# Binding a glutamate and its neighbours on chorismate dehydratase

A glutamate projects from a helix of Chitinophagaceae chorismate dehydratase, with a proline beside it and aromatic and charged side chains nearby. Our 65-residue minibinder faces this site with a helix and two strands.

Target sequence: MKKIKVAAVSYLNTKPLLYGIKKDAALMQQMELLEDFPSKIGKMLVDDEVDVGLIPVAYISQLKEWHIISDYGIGSVGPVETVCLFSDVPVEQIDKVLLDYQSFSSVNLCKVLLKNYWKKEVVYEQASENYINEIGGTTAGVIIGDRVFEQKSVAQPKKFIYDLAEEWTYFTELPFLMAAWISNKELPKDFVEKFNAANKVGLENIDAVIAENPYSIYDLHTYFTQNIDYIIDENKLKAMDLFLKYMSEL

Starting binder: MKVEIEIGENYIKIEYSDVTDEEYEKVSRLGRKLAKKIKPDKLKADAYKNDDGTYNIIFTYYFKQ

In silico complex, binder last:
């Protein structure tokens, strides 16, 4: 009996989706769950080391066969708050952008927006470990995760902060689909149905999810119910297709 | 803030002068939103900072003949 190998990030924003999966004993007997960093999970799915990954949709560009196997993923309508371009100058004056190339999703979104929305040619450079101090003058940088909130709270925050998901919505009038449950092969229909149903359970029990995952930096109820949109509807699929098209044209 | 419009044979140029930090992004989004309505073949956006700390933002909408 071969279990389905499922990989997911153990980031805060995935906790609502994992809640029901981890509590479904029958489903867990049909699968193996691995939790790791997004870049490792993306690579494992590409290298066929796992059967299903919750991965940034940007990694779909590297797959020969892919299927979205759940109606639930990680997206936003408007700002996401955790992927931002920081600058001393407005985007029209930026000459160089520091990017963390380990964040494949943020790199590609930033490049898509600069090319197609802002129409600004810049020099891209791999960010060093301490690159935040290198942001200044006409050099901007993409900051992700909790460091966004930290950098907004300093005594002298950067004058121009662009939430990239919000800018995507200004550009396209579409939501943004950041990550989805992607398989590299067809899976049994009954597994997919059970897996999909399990993803919904945490979204219906947000207070329980928060209780199991305490976090003091900001309001988790707001984050899970307003900033992240977990439902993959027709507009998010349209947005994903458009994003992948723009990526191919980079 | 002052707005100047220049209309040429194959372009429209709009310059927003003395734009404050608080106004900047609203003006920048307005210029790009206008592009969606008038559908130019090319959009060029430039900005420069004035001595008093305000910005001038220039949108040029190009059209093919």
């Amino acid at each position: 009996m071969k279990k389905i190998k499922v990989a997911a990030v153990s980031y805060l924003n995935t906790k609502p989706l994992l809640y029901g999966i981890k509590k479904d004993a029958a489903l867990m007997q049909q699968m193996e769950l691995l939790e790791d960093f997004p870049s490792k999970i993306g690579k494992m799915l590409v290298d066929d080391e796992v059967d299903v990954g919750l991965i940034p949709v940007a990694y779909i560009s590297q797959l020969k066969e892919w299927h979205i196997i759940s109606d639930y993923g990680i997206g936003s309508v408007g700002p996401v708050e955790t992927v931002c371009l920081f600058s001393d100058v407005p985007v029209e004056q930026i000459d160089k952008v520091l990017l963390d190339y380990q964040s494949f999703s943020s790199v590609n979104l930033c490049k898509v927006l600069l090319k197609n929305y802002w129409k600004k040619e810049v020099v891209y450079e791999q960010a060093s470990e301490n690159y935040i101090n290198e942001i200044g003058g006409t050099t901007a940088g993409v900051i992700i995760g909790d460091r966004v909130f930290e950098q907004k709270s300093v005594a002298q925050p950067k004058k121009f902060i662009y939430d990239l998901a919000e800018e995507w919505t200004y550009f396209t009038e579409l939501p943004f689909l950041m990550a989805a449950w992607i398989s590299n092969k067809e899976l049994p229909k009954d597994f997919v149905e059970k897996f999909n149903a399990a993803n919904k359970v945490g979204l219906e029990n947000i207070d329980a999810v928060i209780a199991e995952n305490p976090y003091s930096i900001y309001d988790l109820h707001t984050y899970f119910t307003q900033n992240i949109d977990y439902i993959i509807d027709e507009n998010k699929l349209k947005a994903m297709d458009l994003f992948l098209k723009y990526m191919s044209e980079l | 803030m002052k707005v100047e419009i220049e209309i040429g044979e194959n372009y429209i140029k709009i310059e927003y002068s003395d734009v404050t930090d608080e106004e900047y992004e609203k003006v920048s989004r307005l210029g790009r939103k206008l592009a969606k309505k008038i559908k130019p073949d090319k959009l060029k956006a430039d900005a420069y900072k004035n001595d008093d700390g305000t910005y001038n933002i220039i949108f040029t909408y190009y059209f093919k003949q």

All the structures and binding effects described here are computed, and none is measured. Each design makes substitutions in the parent, meaning the best binder so far, and is compared with it.

## The binder helix and the neighbouring strand

The first design changes Arg29 to Glu and Lys36 to Glu. Computationally, it binds far less favorably than the parent. Both positions lie on the binder helix, where Arg29 rests against target Tyr170 and Lys36 forms a salt bridge with target Glu173. The variant has no reliable bound arrangement. Repulsion from this acidic stretch of the target is a plausible cause, though we cannot separate the two substitutions.

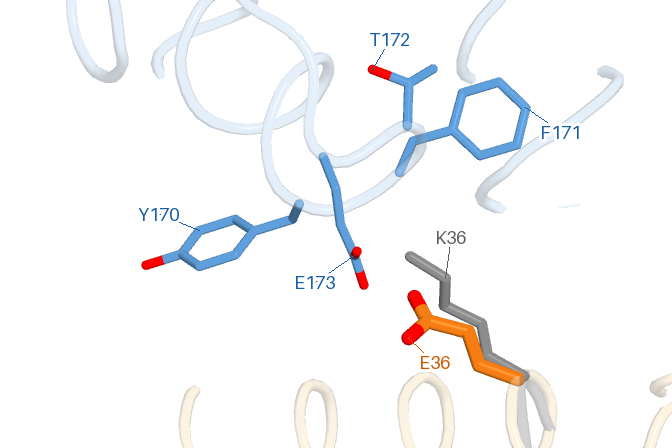
Lys36 to Glu, overlaid on the parent's pose, with the old side chain gray, the new one orange and target Tyr170, Phe171, Thr172 and Glu173 blue. Only one of the repeated predictions is pictured each time, with dashes for its possible hydrogen bonds; a bond that most other predictions lack is treated as absent in the text.

Changing Tyr24 to Val is predicted to render the binder far less potent. From the helix, Tyr24 lies against target Pro90, Glu92 and Phe160, and it hydrogen bonds to Glu92, the central glutamate. Valine has neither the reach nor the hydroxyl, which may be why this design finds no convincing placement.

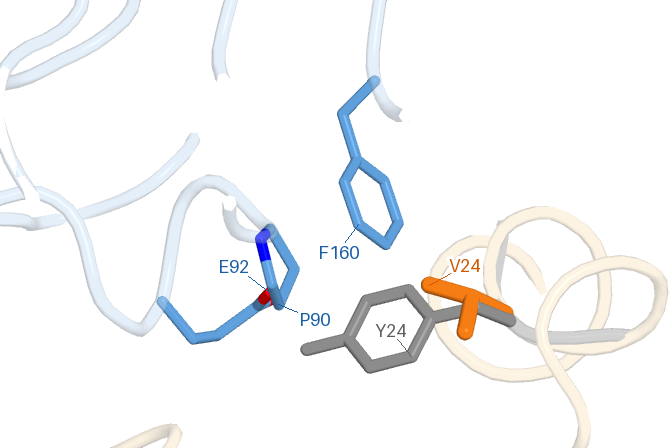
Tyr24 to Val, overlaid on the parent's pose beside target Pro90, Glu92 and Phe160.

Swapping Ala45 to Leu is expected to leave a weaker binder. Ala45, on the third strand, only grazes target Glu92, and the leucine variant cannot be placed with confidence. A light contact need not mean spare room: leucine may crowd the carboxylate while offering it no polar partner.

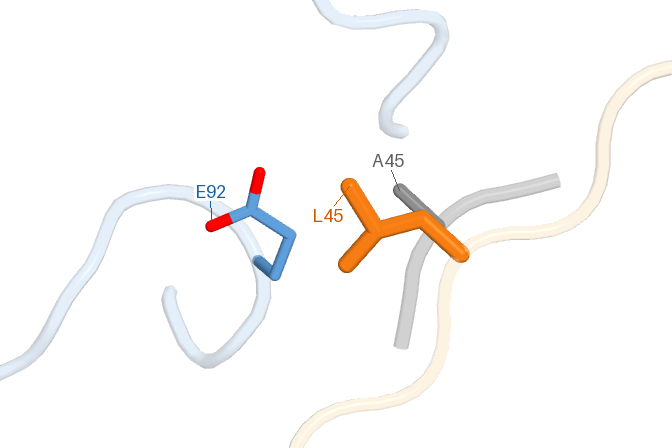
Ala45 to Leu, near target Glu92.

The design combining Tyr24 to Val with Arg32 to Tyr looks, in prediction, like a better binder than the parent. Val24 keeps target Pro90 and Phe160 but lets go of Glu92. Further along the helix, Arg32 makes a salt bridge to target Glu92, lies against Tyr117 and Trp118, and hydrogen bonds to their backbone. Tyr32 retains that aromatic packing and trades the polar contacts for a hydrogen bond to Glu92. Elsewhere, binder Arg29 gains a hydrogen bond to target Tyr170, binder Ala47 settles against target Gln93, and binder Glu25 loses its hydrogen bond to target Tyr162.

Since Val24 alone fares badly, the rescue traces to Tyr32, perhaps because its rigid ring suits the aromatic neighbours while its hydroxyl satisfies the glutamate. Both substitutions carry forward.

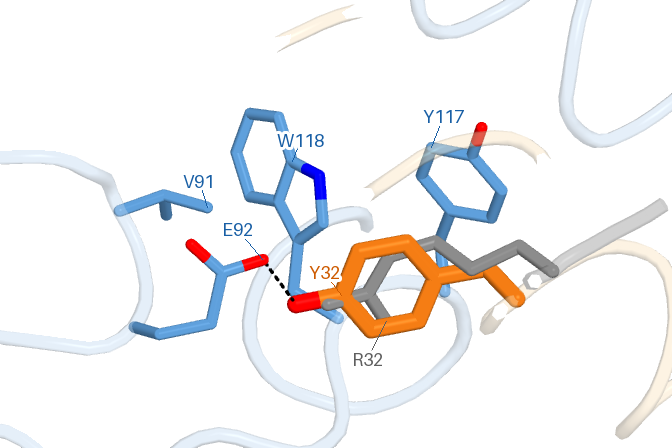
Arg32 to Tyr, among target Val91, Glu92, Tyr117 and Trp118.

## The aromatic residues around target Glu92

With Phe59 changed to Arg, the modelled binder grips the target far less tightly. Phe59, on the fourth strand, just brushes target Glu92. Arginine might seem a natural partner for that acid, yet no dependable complex emerges. The phenyl ring may support the binder's own fold, a job ill suited to a charged group.

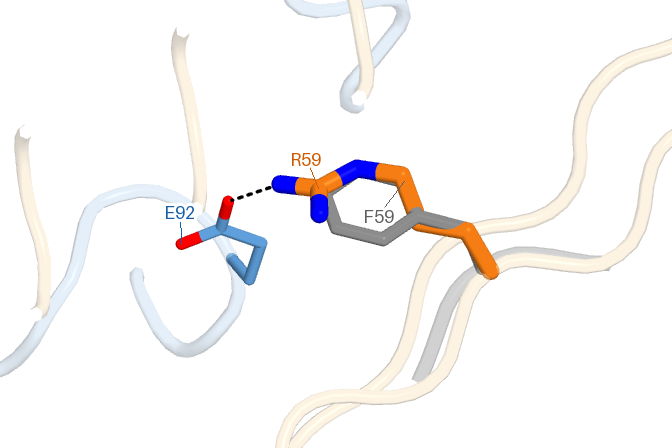
Phe59 to Arg, near target Glu92.

Computationally, the design carrying Tyr32 to Phe and Phe59 to Ala binds less favorably than the parent. Phe32 contacts target Val91, Glu92, Tyr117 and Trp118 but cannot hydrogen bond to the glutamate. Ala59 makes no lasting contact, while binder Ala47 picks up target Pro90. The missing hydroxyl, a cavity at position 59, or both could account for the decline.

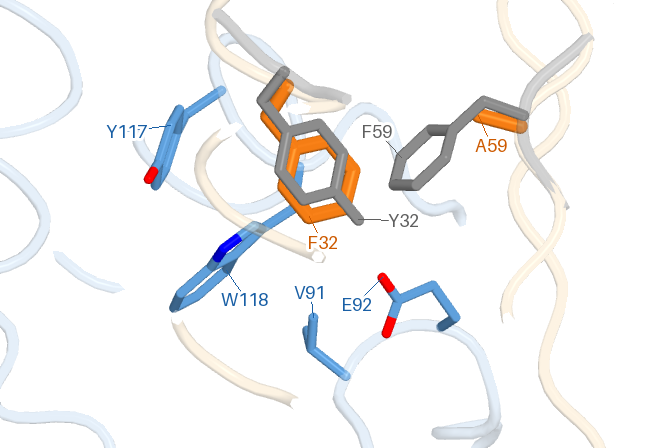
Tyr32 to Phe and Phe59 to Ala, with target Val91, Glu92, Tyr117 and Trp118.

## The target segment from Lys159 to Glu167

Changing Glu25 to Met renders the binder more potent in prediction. Both side chains reach from the helix to target Tyr162, but glutamate also brings its negative charge close to target Glu167. Methionine probably helps by preserving the packing without the repulsion. Binder Ala47 also gains contact with target Pro90. This design becomes the parent.

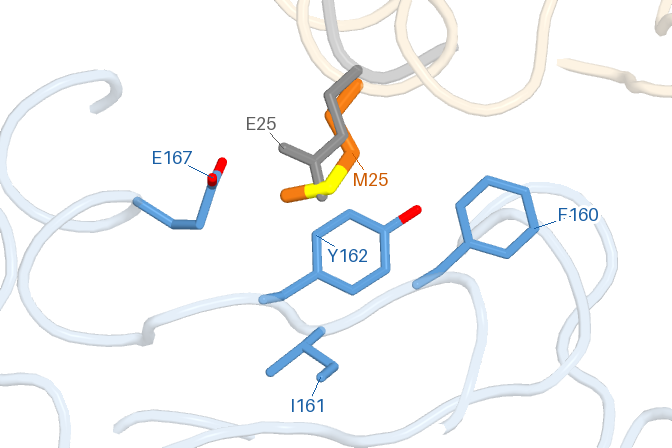
Glu25 to Met, beside target Phe160, Ile161, Tyr162 and Glu167.

Swapping Asp21 to Gln is expected to leave the binder about as good as before. Asp21, on the helix, touches target Lys159 and forms a salt bridge with it. Glutamine gives up the charge pair but touches both Lys159 and target Phe160, apparently an even trade. The parent keeps Asp21.

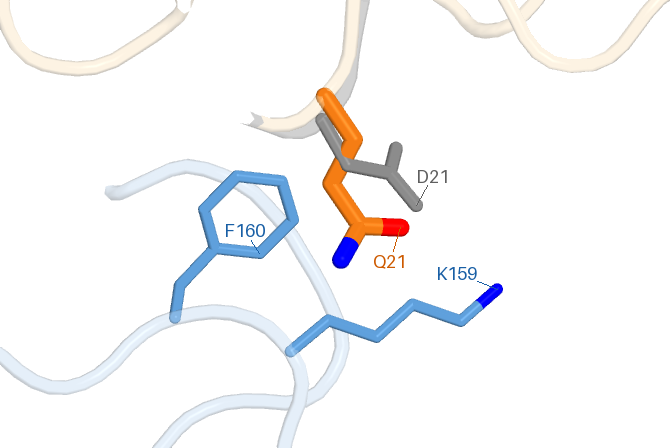
Asp21 to Gln, beside target Lys159 and Phe160.

## The surface from target Pro90 to Lys119

The design with Val24 to Met and Tyr32 to Phe looks like a worse binder than the parent when modelled. Met24 meets target Pro90 and Phe160, just as valine does. Phe32 again exchanges the hydrogen bond to target Glu92 for packing against Val91 and Glu92. Binder Lys36 gains target Phe171 but loses its salt bridge to Glu173. Binder Arg29 loses its hydrogen bond to target Tyr170, and binder Ala47 its contact with target Pro90. Both Phe32 designs fall behind, which suggests that the hydroxyl matters, although neither isolates it.

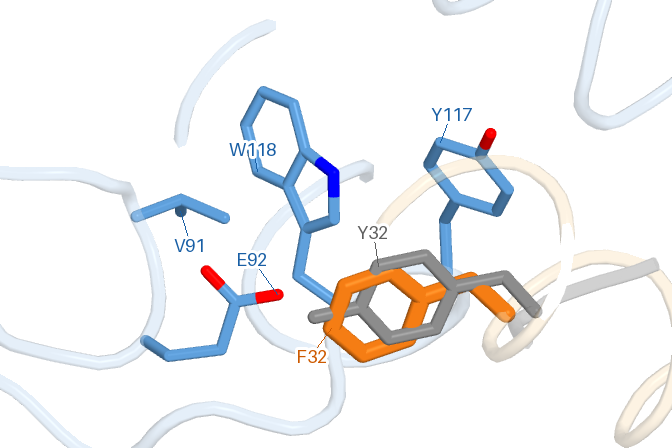
Tyr32 to Phe, among target Val91, Glu92, Tyr117 and Trp118.

With Tyr32 changed to Ile, the binder is predicted to grip far less tightly. No trustworthy bound structure results. Short, branched isoleucine cannot hydrogen bond to target Glu92, and it probably covers target Tyr117 and Trp118 less well than a flat ring.

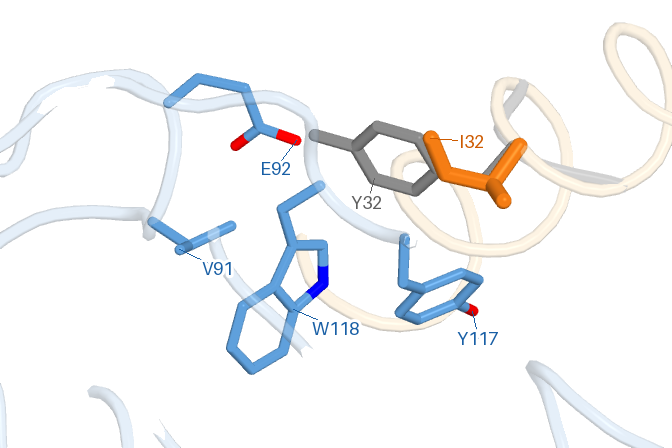
Tyr32 to Ile, overlaid on the parent's pose among target Val91, Glu92, Tyr117 and Trp118.

Computationally, the design carrying Leu43 to Pro and Ala45 to Pro binds much less favorably than the parent. Leu43 normally leans on target Lys119, and Ala45 sits at the edge of target Glu92. With the prolines, the binding arrangement is uncertain. Proline lacks a backbone NH and restricts backbone angles, so either or both may distort the third strand.

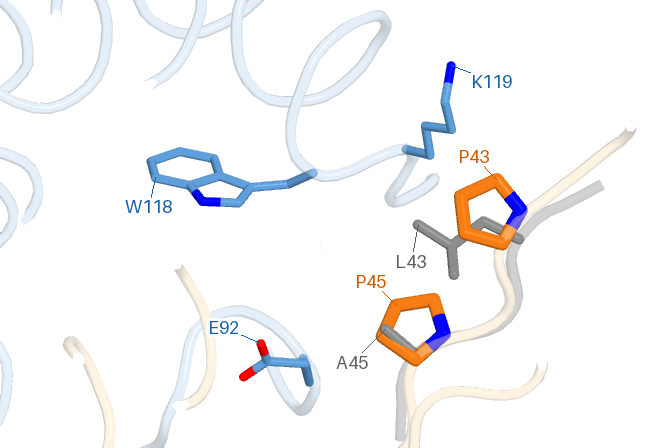
Leu43 to Pro and Ala45 to Pro, overlaid on the parent's pose near target Glu92, Trp118 and Lys119.

Swapping Ser28 to Tyr is expected to leave a far weaker binder. Ser28 hydrogen bonds from the helix to target Glu92, whereas the variant has no clear placement. Tyrosine also has a hydroxyl, but carries it at the end of a ring that probably does not fit here.

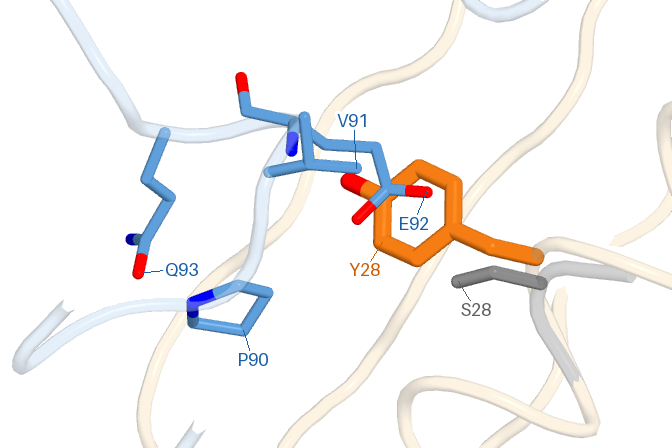
Ser28 to Tyr, overlaid on the parent's pose beside target Pro90, Val91, Glu92 and Gln93.

## The binder strands

The Lys49 to Leu design looks, by computation, like a better binder than the parent. Lys49, on the third strand, holds a positive charge near target Lys159. Leu49 only skims target Gln93, so the gain more likely reflects relief from repulsion than the leucine's own packing. Binder Met25 also reaches target Phe160. Leu49 carries forward.

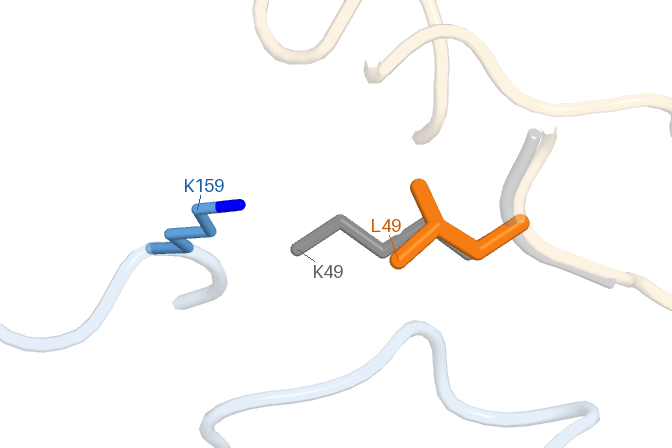
Lys49 to Leu, near target Lys159.

With Leu49 returned to Lys and Phe59 changed to Tyr, the modelled binder grips far less tightly. Tyr59 presses on target Glu92 and hydrogen bonds to it, and binder Ile57 now touches it too. However, the like-charge pairing with target Lys159 returns, binder Met25 loses target Phe160, and binder Ala47 loses target Pro90. The drop exceeds the earlier gain from Leu49, hinting that Tyr59 has a cost of its own despite the added hydrogen bond.

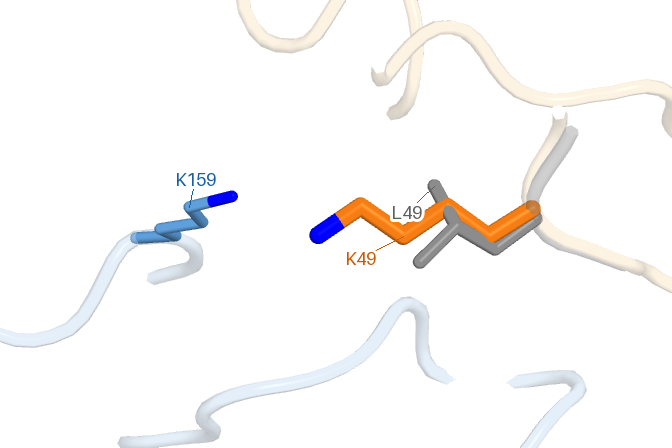
Leu49 to Lys, near target Lys159.

## The middle of the binder helix

Computationally, the design carrying Ser28 to Lys binds far less favorably than the parent. The serine hydroxyl that engages target Glu92 is gone, and no credible complex forms, even though lysine has the complementary charge. Taken with the tyrosine result, this suggests that space at position 28 is tight.

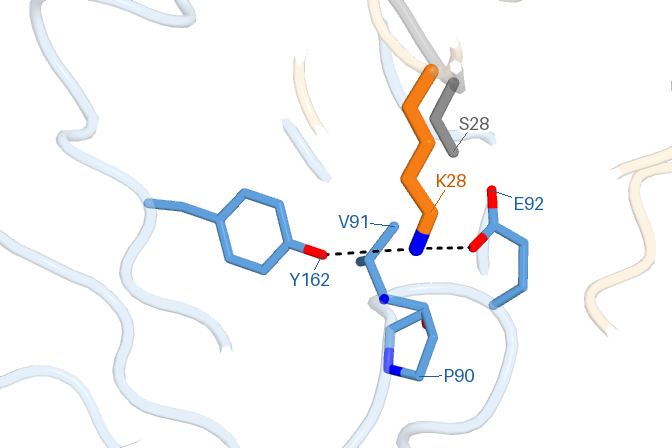
Ser28 to Lys, with target Pro90, Val91, Glu92 and Tyr162.

Changing Arg29 to Trp is predicted to render the binder far less potent. In this parent, Arg29 lies against target Tyr170 and forms a salt bridge with target Glu167. Tryptophan keeps the Tyr170 contact but loses the charge pair, the likeliest reason for the drop.

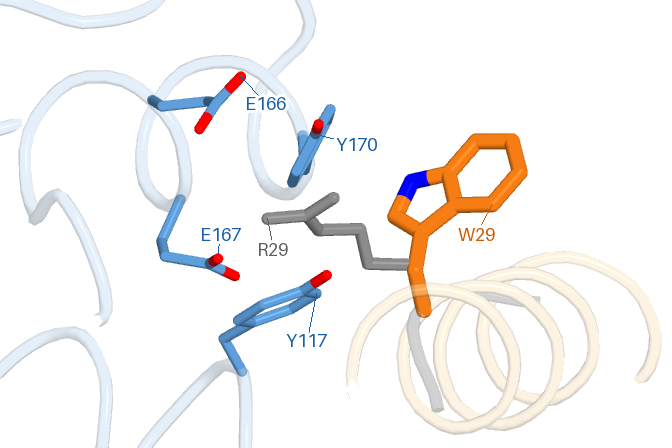
Arg29 to Trp, with target Tyr117, Glu166, Glu167 and Tyr170.

## The interface as a whole

The best design carries Tyr24 to Val, Glu25 to Met, Arg32 to Tyr and Lys49 to Leu. It is predicted to bind far better than the start, and its interface is modelled with confidence.

Its sequence: MKVEIEIGENYIKIEYSDVTDEEVMKVSRLGYKLAKKIKPDKLKADAYLNDDGTYNIIFTYYFKQ

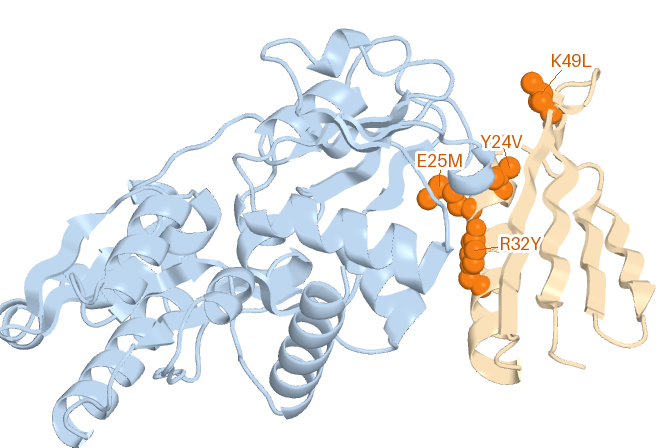
The whole complex, with the target pale blue, the binder pale orange and the side chains that differ from the start as orange spheres.

Around target Glu92, the predictions favor hydroxyls presented by the binder helix: a small serine at 28, and a tyrosine at 32 whose ring also meets target Tyr117 and Trp118. Nonpolar packing suits the adjoining patch. Binder Val24 and Tyr55 cover target Pro90 and Phe160, although valine is tolerated here only after Arg32 is replaced. Binder Met25 spans target Phe160, Ile161 and Tyr162. On the third strand, Leu43 rests on target Lys119, while Ala47 touches target Pro90 and Gln93 and makes a backbone hydrogen bond to Gln93.

At the rim, the predictions favor complementary charges, with binder Arg29 facing target Glu167 and binder Lys36 facing target Glu173. Position 21 accepts either aspartate or glutamine beside target Lys159. They disfavor like-charge pairs at 25 and 49, acids at 29 and 36 together, bulk at 28 or 45, prolines in the third strand, and every tested design that replaces Tyr32 or Phe59.